The binder covered a surface of the DNA replication complex GINS protein PSF2, from Heterotrichida, where helices bearing aromatic side chains meet a short strand and its adjoining loops. Charged and polar residues lie among the hydrophobic ones.

Target sequence: MENEITLPESEFFAENTKITIIPNFKHAGFQILSGFYGPLRPSVAIEVPLWLGVFLKRQQKCRIIPPAWMDLQVLKDKFEEERKKEEFSELDFYYMEVSSLLLAHAKEDIPNHVLICRLIQDLQDLRTSKIRNSLQKITVENLYANFKDIASIELQAIRRLLPATYDSIDYMRKTENND

Starting design, a 74-residue minibinder with three helices: SLSLEEKKERIFEKFAAAFAEARAAGKLSAVAIADRMDFDDDFDDDDEDELLSYQVQLLDRLYLEAREEREAAR

In silico complex, binder last:
């Protein structure tokens, strides 16, 4: 009905990203469609889909270990790298969605969460400012090189501004990922 | 005291209500459904592991249904 894609749709797809949790309880495990996740033992780390990790965190049944890239020093280094380049730096495709969910539901498990939140916002702002410059110089021949490291949040911004360009980028991503 | 099946029925009703609210808000995802749940439960220890498994399976099923619905709408 609406012509825009909202952040809730991006979060829906990002929820299947894997995350490490440390349970505080024992359980034989969960058989779900994407696989089996378990057994769970107190203090023993295990990888689960993000949605399951958040579900368990909301019930106070685990600690969430943030992704390695969600670290204060790692983000500082990434911001400097992003600032020096005209292209996008390598980042998780769902970096904004994953960080938003973790900061909303598991901030106590994220050291320096206030500074991390700010750095992620600064990083997003920098990458967003690159969109116009990259779009002005795009050709069919350089589309991949300019946008290969684009993340979901930036791709959605392009969809609002330049739908035809979005279609080209999205097609390229899907054909590359369908192998 | 409630039987295991009665506890499951209560859980299902909560999930169905949360699902309906998330769908009406246009925010259908596993976390959005869980965010609308009331976790002030009170089930005793005897059934806790089984009920947790049931909750996770319900959420997984609703997640799959929500995903298929979004893909069909594209």
């Amino acid at each position: 009905m609406e012509n825009e894609i909202t952040l809730p749709e991006s979060e829906f797809f990002a929820e299947n990203t894997k995350i490490t949790i440390i349970p505080n309880f024992k359980h034989a495990g969960f058989q779900i469609l994407s696989g089996f996740y378990g057994p769970l033992r107190p203090s023993v780390a295990i990888e689960v889909p993000l949605w399951l990790g958040v579900f368990l965190k909301r019930q106070q049944k685990c600690r969430i270990i943030p992704p390695a890239w969600m670290d204060l020093q790692v983000l500082k280094d990434k911001f400097e790298e992003e600032r020096k380049k005209e292209e996008f730096s390598e980042l998780d495709f769902y970096y904004m969605e994953v960080s938003s969910l973790l900061l909303a539901h598991a901030k106590e498990d994220i050291p320096n969460h206030v500074l991390i939140c700010r750095l992620i916002q600064d990083l997003q702002d920098l990458r967003t400012s690159k969109i116009r410059n990259s779009l002005q110089k795009i050709t069919v021949e350089n589309l991949y090189a300019n946008f290969k490291d684009i993340a979901s949040i930036e791709l959605q911004a392009i969809r609002r501004l330049l739908p035809a360009t979005y279609d080209s980028i999205d097609y390229m991503r899907k054909t590359e990922n369908n192998d | 005291s409630l039987s295991l099946e009665e506890k499951k029925e209560r859980i299902f009703e909560k999930f169905a209500a949360a699902f309906a609210e998330a769908r009406a808000a246009g925010k259908l995802s596993a976390v959005a459904i869980a965010d609308r749940m009331d976790f002030d439960d009170d089930f005793d220890d005897d059934d806790e592991d089984e009920l947790l498994s049931y909750q996770v399976q319900l959420l997984d099923r609703l997640y799959l249904e929500a995903r298929e619905e979004r893909e069909a709408a594209r």

On the target, the helices supplied F12, E15, W51, F55 and R58, and the strand supplied F30 and I32. The binder met them mainly through its second and third helices and nearby loops. All structures were modelled, and all effects on binding were predicted from them rather than measured.

## Mutant 1: S29→Q

S29→Q, in the binder loop before helix 2, left predicted affinity about level. Serine had lain against target F12 and hydrogen-bonded to E15, whereas glutamine touched target N3 in a shifted pose. Binder A30 and V31 also lost contacts with E15, while V31 reached target R58 and binder Y63 reached E15. These changes may have offset each other. The starting design was retained.

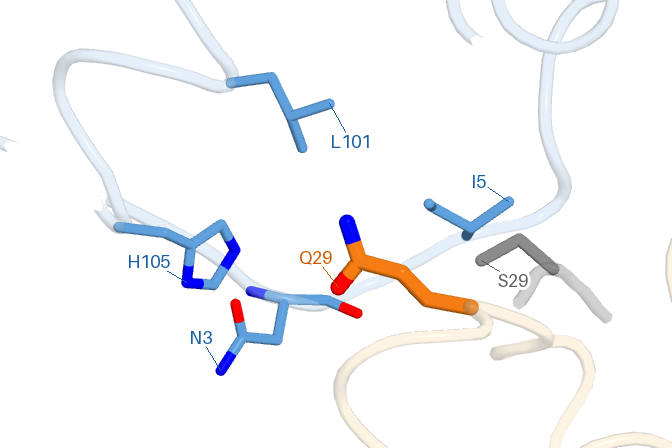
S29→Q with target N3, I5, L101 and H105, the old binder laid onto the new pose (old side chain gray, new orange, target residues blue). The close-ups each come from a single predicted structure, whose polar contacts are dashed; the description keeps to bonds found in a majority of the models.

## Mutant 2: L64→A

The calculation was indifferent to L64→A in helix 3, and it was not kept. Leucine had rested on target L33, which alanine hardly reached. Elsewhere, binder Y63 gained a hydrogen bond to target E15, while binder V31 and F39 lost some packing. The leucine contact appeared dispensable.

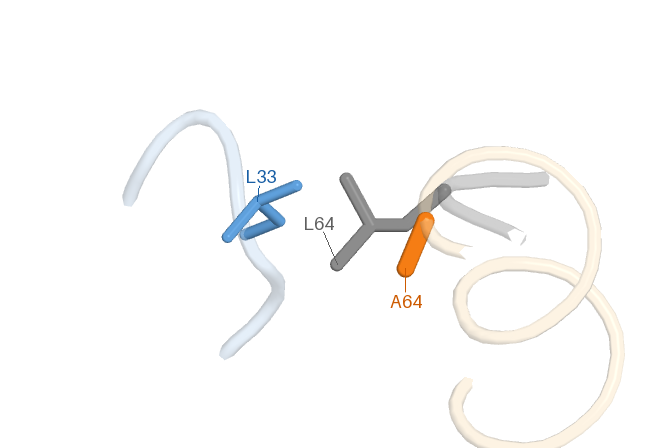
L64→A beside target L33.

## Mutant 3: F15→L/K27→E

F15→L/K27→E, in helix 1 and the following loop, came out even in the prediction and was set aside. Binder F15 had only grazed target F55, and K27 had leaned on target P8. Neither replacement held a steady contact, suggesting that the originals contributed little in this design.

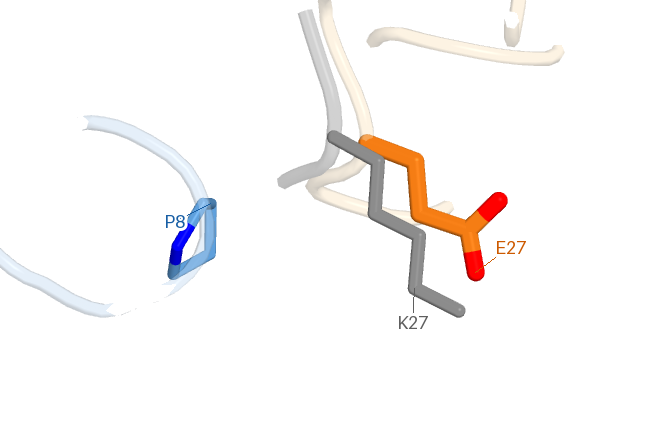
K27→E near target P8.

## Mutant 4: A34→Q

With A34→Q in helix 2, predicted affinity rose. Alanine had touched only target F55. Glutamine kept that contact, extended along target R58 and hydrogen-bonded to the main chain of target W51 and F55, while its own backbone bonded to R58. A longer side chain with an amide tip can provide both packing and hydrogen bonds, and either could explain the gain. This became the best design so far.

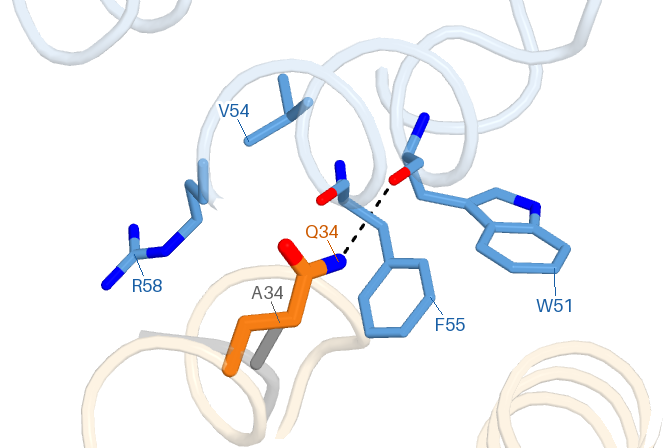
A34→Q among target W51, V54, F55 and R58.

## Mutant 5: L28→K

L28→K, in the loop before helix 2, was disfavored by the calculation and dropped. Both side chains merely brushed target F12, although binder A66 lost its contact with that ring. The direct contacts explain little here; leucine may have helped position the loop within the binder.

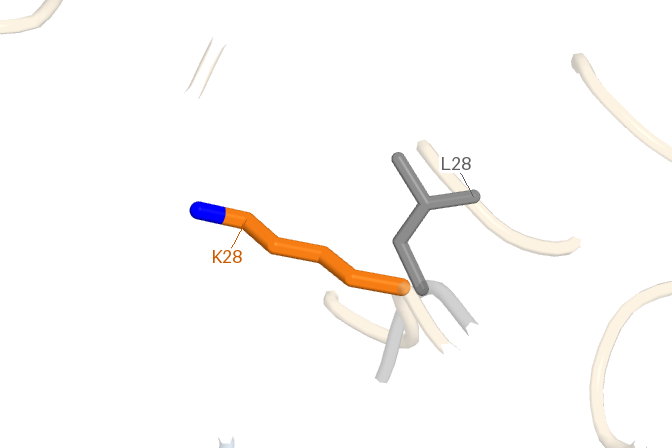
L28→K, with no target residue close enough to be drawn.

## Mutant 6: L64→V

L64→V in helix 3 made no appreciable difference to predicted binding, so leucine stayed. The shorter, branched valine still sat against target L33. Together with the alanine result, this suggested that side-chain size mattered little here.

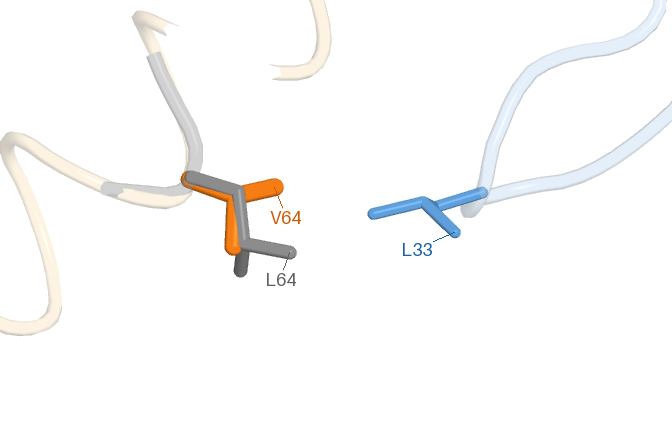
L64→V next to target L33.

## Mutant 7: S29→K/L52→W

S29→K/L52→W, in the loop before helix 2 and in helix 3, came out far behind in the prediction and was discarded. Serine had hydrogen-bonded to target E15, and leucine had nestled among target F25, F30, F55, L56 and K61. The mutant could not be placed reliably on the target, leaving its contacts unknown. Tryptophan may have been too bulky for the leucine's pocket, but its effect cannot be separated from the lysine's.

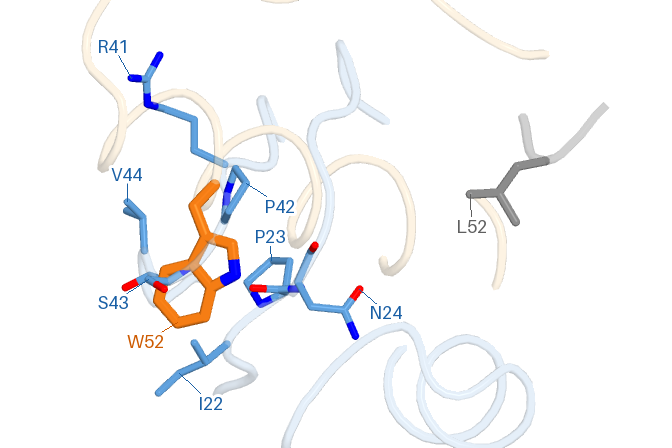
L52→W, with the mutant laid onto the earlier design's pose, near target I22, P23, N24 and R41 to V44.

## Mutant 8: D60→R

Predicted affinity fell sharply with D60→R in helix 3, which was not retained. Aspartate had lain against target I32 and W51 and hydrogen-bonded to the backbone of L33. Arginine kept the packing but bonded to target S34 instead. Binder S29 and V31 lost contacts with target E15, and binder Q34 lost its bond to target W51. Binder Q55 gained a bond to target Q59, while binder R74 approached the similarly charged target K174. This target loop probably suits a hydrogen-bond acceptor, which the arginine side chain cannot supply.

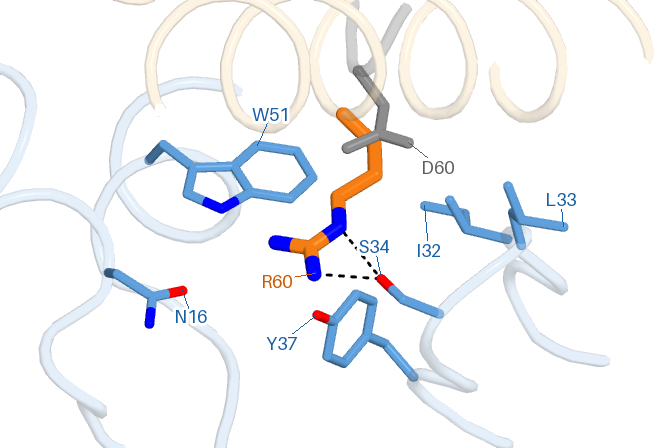
D60→R with target N16, I32, L33, S34, Y37 and W51.

## Mutant 9: F39→K

F39→K, in the loop after helix 2, was predicted to impair binding and went no further. The phenyl ring had covered target F55, R58 and Q59. Lysine gave up this packing and put a positive charge near R58, and binder Q34 lost its bond to the F55 backbone. Both lost burial and repulsion plausibly contributed.

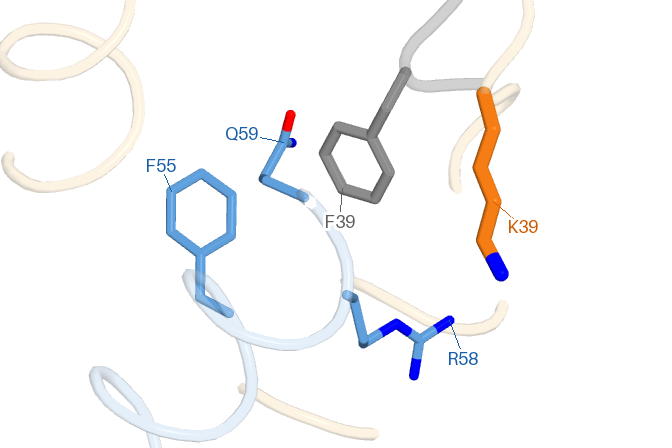
F39→K facing target F55, R58 and Q59.

## Mutant 10: Q34→M/R70→E

Q34→M/R70→E, in helices 2 and 3, roughly tied with the best design so far in the prediction and was not adopted. Methionine lacked glutamine's side-chain hydrogen bonds but spread across target W51, V54, F55 and R58, keeping the backbone bond to R58. Binder position 70 touched target F12 with either charge. Broader hydrophobic contact may have replaced the polar bonds, though the two mutations could also have cancelled out.

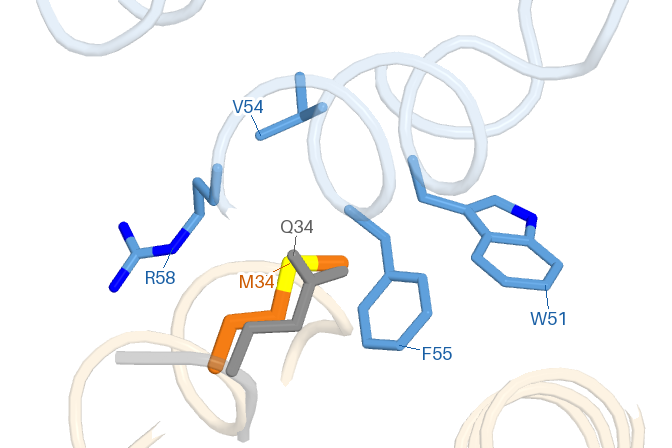
Q34→M among target W51, V54, F55 and R58.

## Mutant 11: L28→M/A30→G

The calculation disfavored L28→M/A30→G, around the start of helix 2, and neither mutation was kept. Methionine traded a glancing contact with target F12 for one with P8. Glycine preserved the backbone bond to target E15 but lacked the methyl group that had met target W51. Binder Y63 and R70 gained contacts with target E15 and E9, respectively. Lost packing, a more flexible helix or the removal of L28 could each have been responsible.

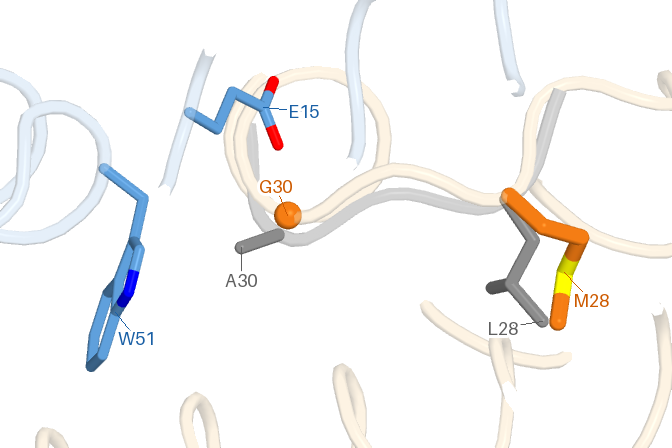
A30→G and L28→M with target E15 and W51.

## Mutant 12: Q34→E/S53→Q

Q34→E/S53→Q, in helices 2 and 3, came out behind in the prediction and was dropped. Glutamate stayed against target F55 and formed a salt bridge with R58, but lost the bonds to the target backbone; unlike an amide, a carboxylate cannot donate hydrogen bonds. Binder position 53 exchanged a bond to target H27 for contact with F30, and binder S29 lost its bond to target E15. The new charge pair apparently did not cover the combined losses.

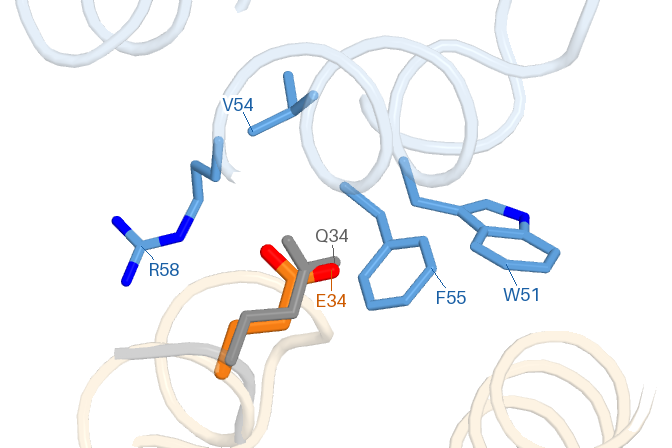
Q34→E beside target W51, V54, F55 and R58.

## Mutant 13: Y63→M

Predicted affinity held steady with Y63→M in helix 3, and tyrosine was retained. Its ring had rested on target F12 and N16, with hydrogen bonds to N16 and the F12 backbone. Methionine kept only the F12 packing. Binder F15 gained contact with target F55 as binder L52 and L59 lost it, and binder A66 left F12. The tyrosine's hydrogen bonds therefore seemed nonessential.

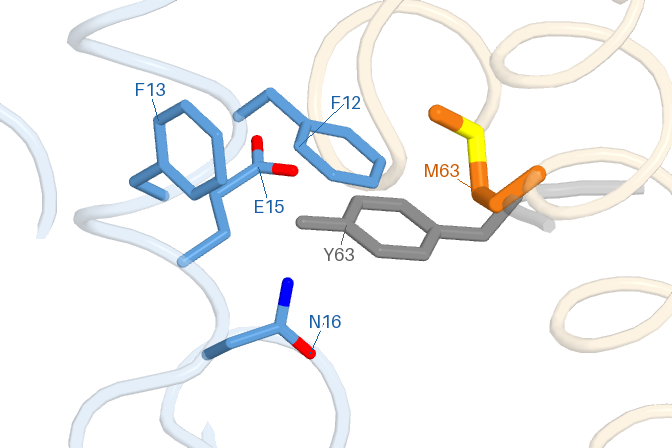
Y63→M with target F12, F13, E15 and N16.

## Mutant 14: A32→L/R67→V

A32→L/R67→V, in helices 2 and 3, was predicted to impair binding and was set aside. Alanine had skimmed target E15, while leucine found no lasting partner. Valine touched target F12 as arginine had. Farther away, binder Q34 lost its backbone bond to target R58, and binder F39 parted from target F55. The contacts at the mutated sites do not explain the result.

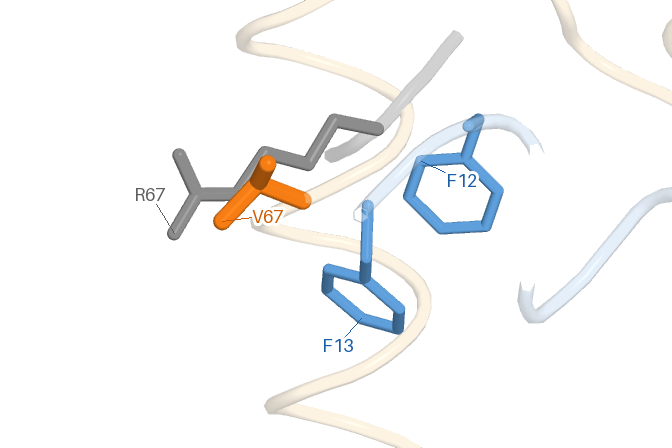
R67→V near target F12 and F13.

## Mutant 15: V31→I/D60→E

V31→I/D60→E, in helices 2 and 3, came out ahead in the prediction. Isoleucine kept valine's backbone bond to target E15 and its place among target E15, W51, V54, L101 and H105. Glutamate preserved aspartate's contacts, adding packing against target L33 and hydrogen bonds to the backbone and side chain of S34. The longer acid may have reached the loop more fully, and isoleucine may have filled its pocket better, but neither was tested alone. Both joined Q34 in the best design so far.

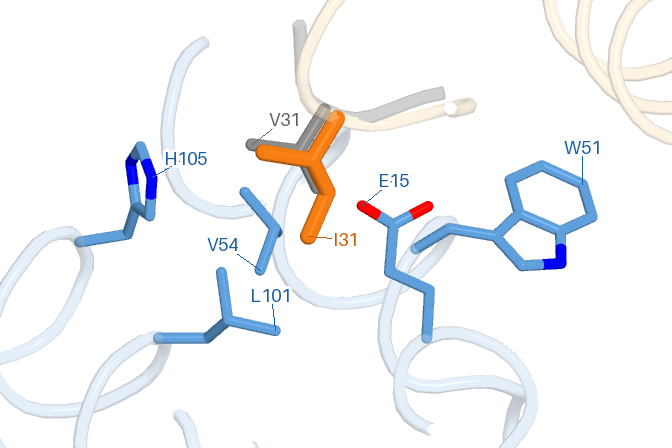
V31→I among target E15, W51, V54, L101 and H105.

## Mutant 16: F15→L/F39→Y

With F15→L/F39→Y, in helix 1 and the loop after helix 2, predicted affinity fell, so both phenylalanines stayed. Binder F15 by now rested against target F55, a contact leucine did not sustain. Tyrosine kept target Q59 but lost F55 and R58. The earlier tolerance of F15→L hints that the added hydroxyl was at fault, but F15 had been less engaged then, so either mutation could have mattered.

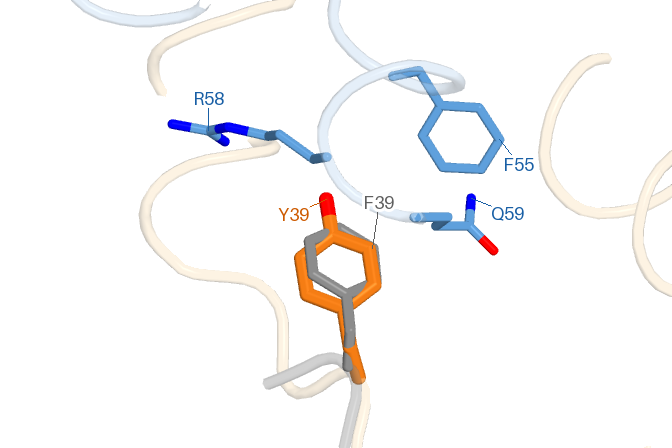
F39→Y facing target F55, R58 and Q59.

## Mutant 17: V56→I

V56→I in helix 3 was neither favored nor disfavored by the calculation, and valine remained. Both side chains contacted target F30, W51, L52 and F55. This hydrophobic patch seemed to accommodate an extra carbon without rewarding it.

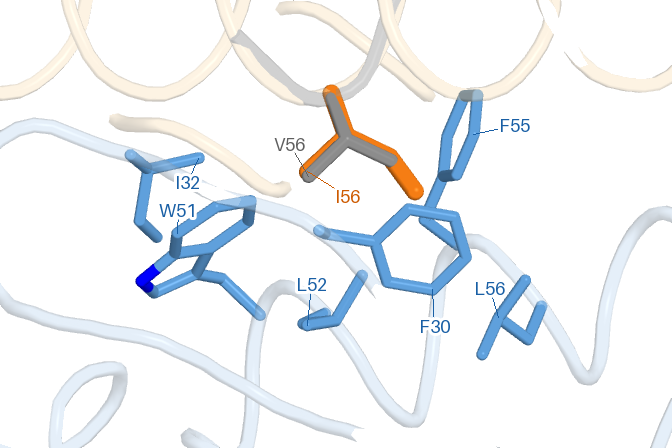
V56→I among target F30, I32, W51, L52, F55 and L56.

## The resulting design and the target's preferences

The best design overall carried V31→I/A34→Q/D60→E. It was predicted to bind better than the starting design, with a confidently modelled interface.

Final sequence: SLSLEEKKERIFEKFAAAFAEARAAGKLSAIAIQDRMDFDDDFDDDDEDELLSYQVQLLERLYLEAREEREAAR

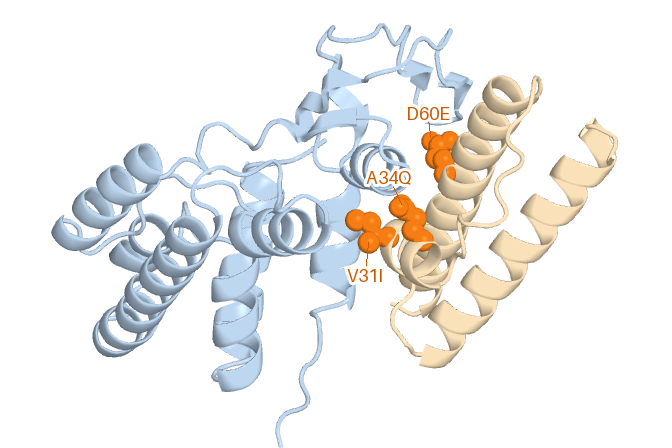
The final complex, with the target pale blue, the binder pale orange and the side chains of V31→I/A34→Q/D60→E as orange spheres.

The predictions favored hydrophobic coverage of target W51, F55 and their neighbors, supplied by binder F15, A30, I31, F39, L52, L59 and either valine or isoleucine at 56. At binder position 34 they favored a long, uncharged side chain: glutamine, or possibly methionine. At 60 they favored an acid facing target L33 and S34, with glutamate doing best alongside I31. Binder S29 and the start of helix 2 bonded to target E15, and binder S53 to target H27. Salt bridges from binder D35 and E48 to target R58 and K61 persisted but were never probed. Binder positions 63 and 64 tolerated the nonpolar replacements tried.

The calculations argued most directly against arginine at binder position 60 and lysine at 28 or 39. Tryptophan at 52, glycine at 30, glutamate at 34 and tyrosine at 39 also warrant caution, as does A32→L/R67→V, although these mutations were disfavored only in pairs.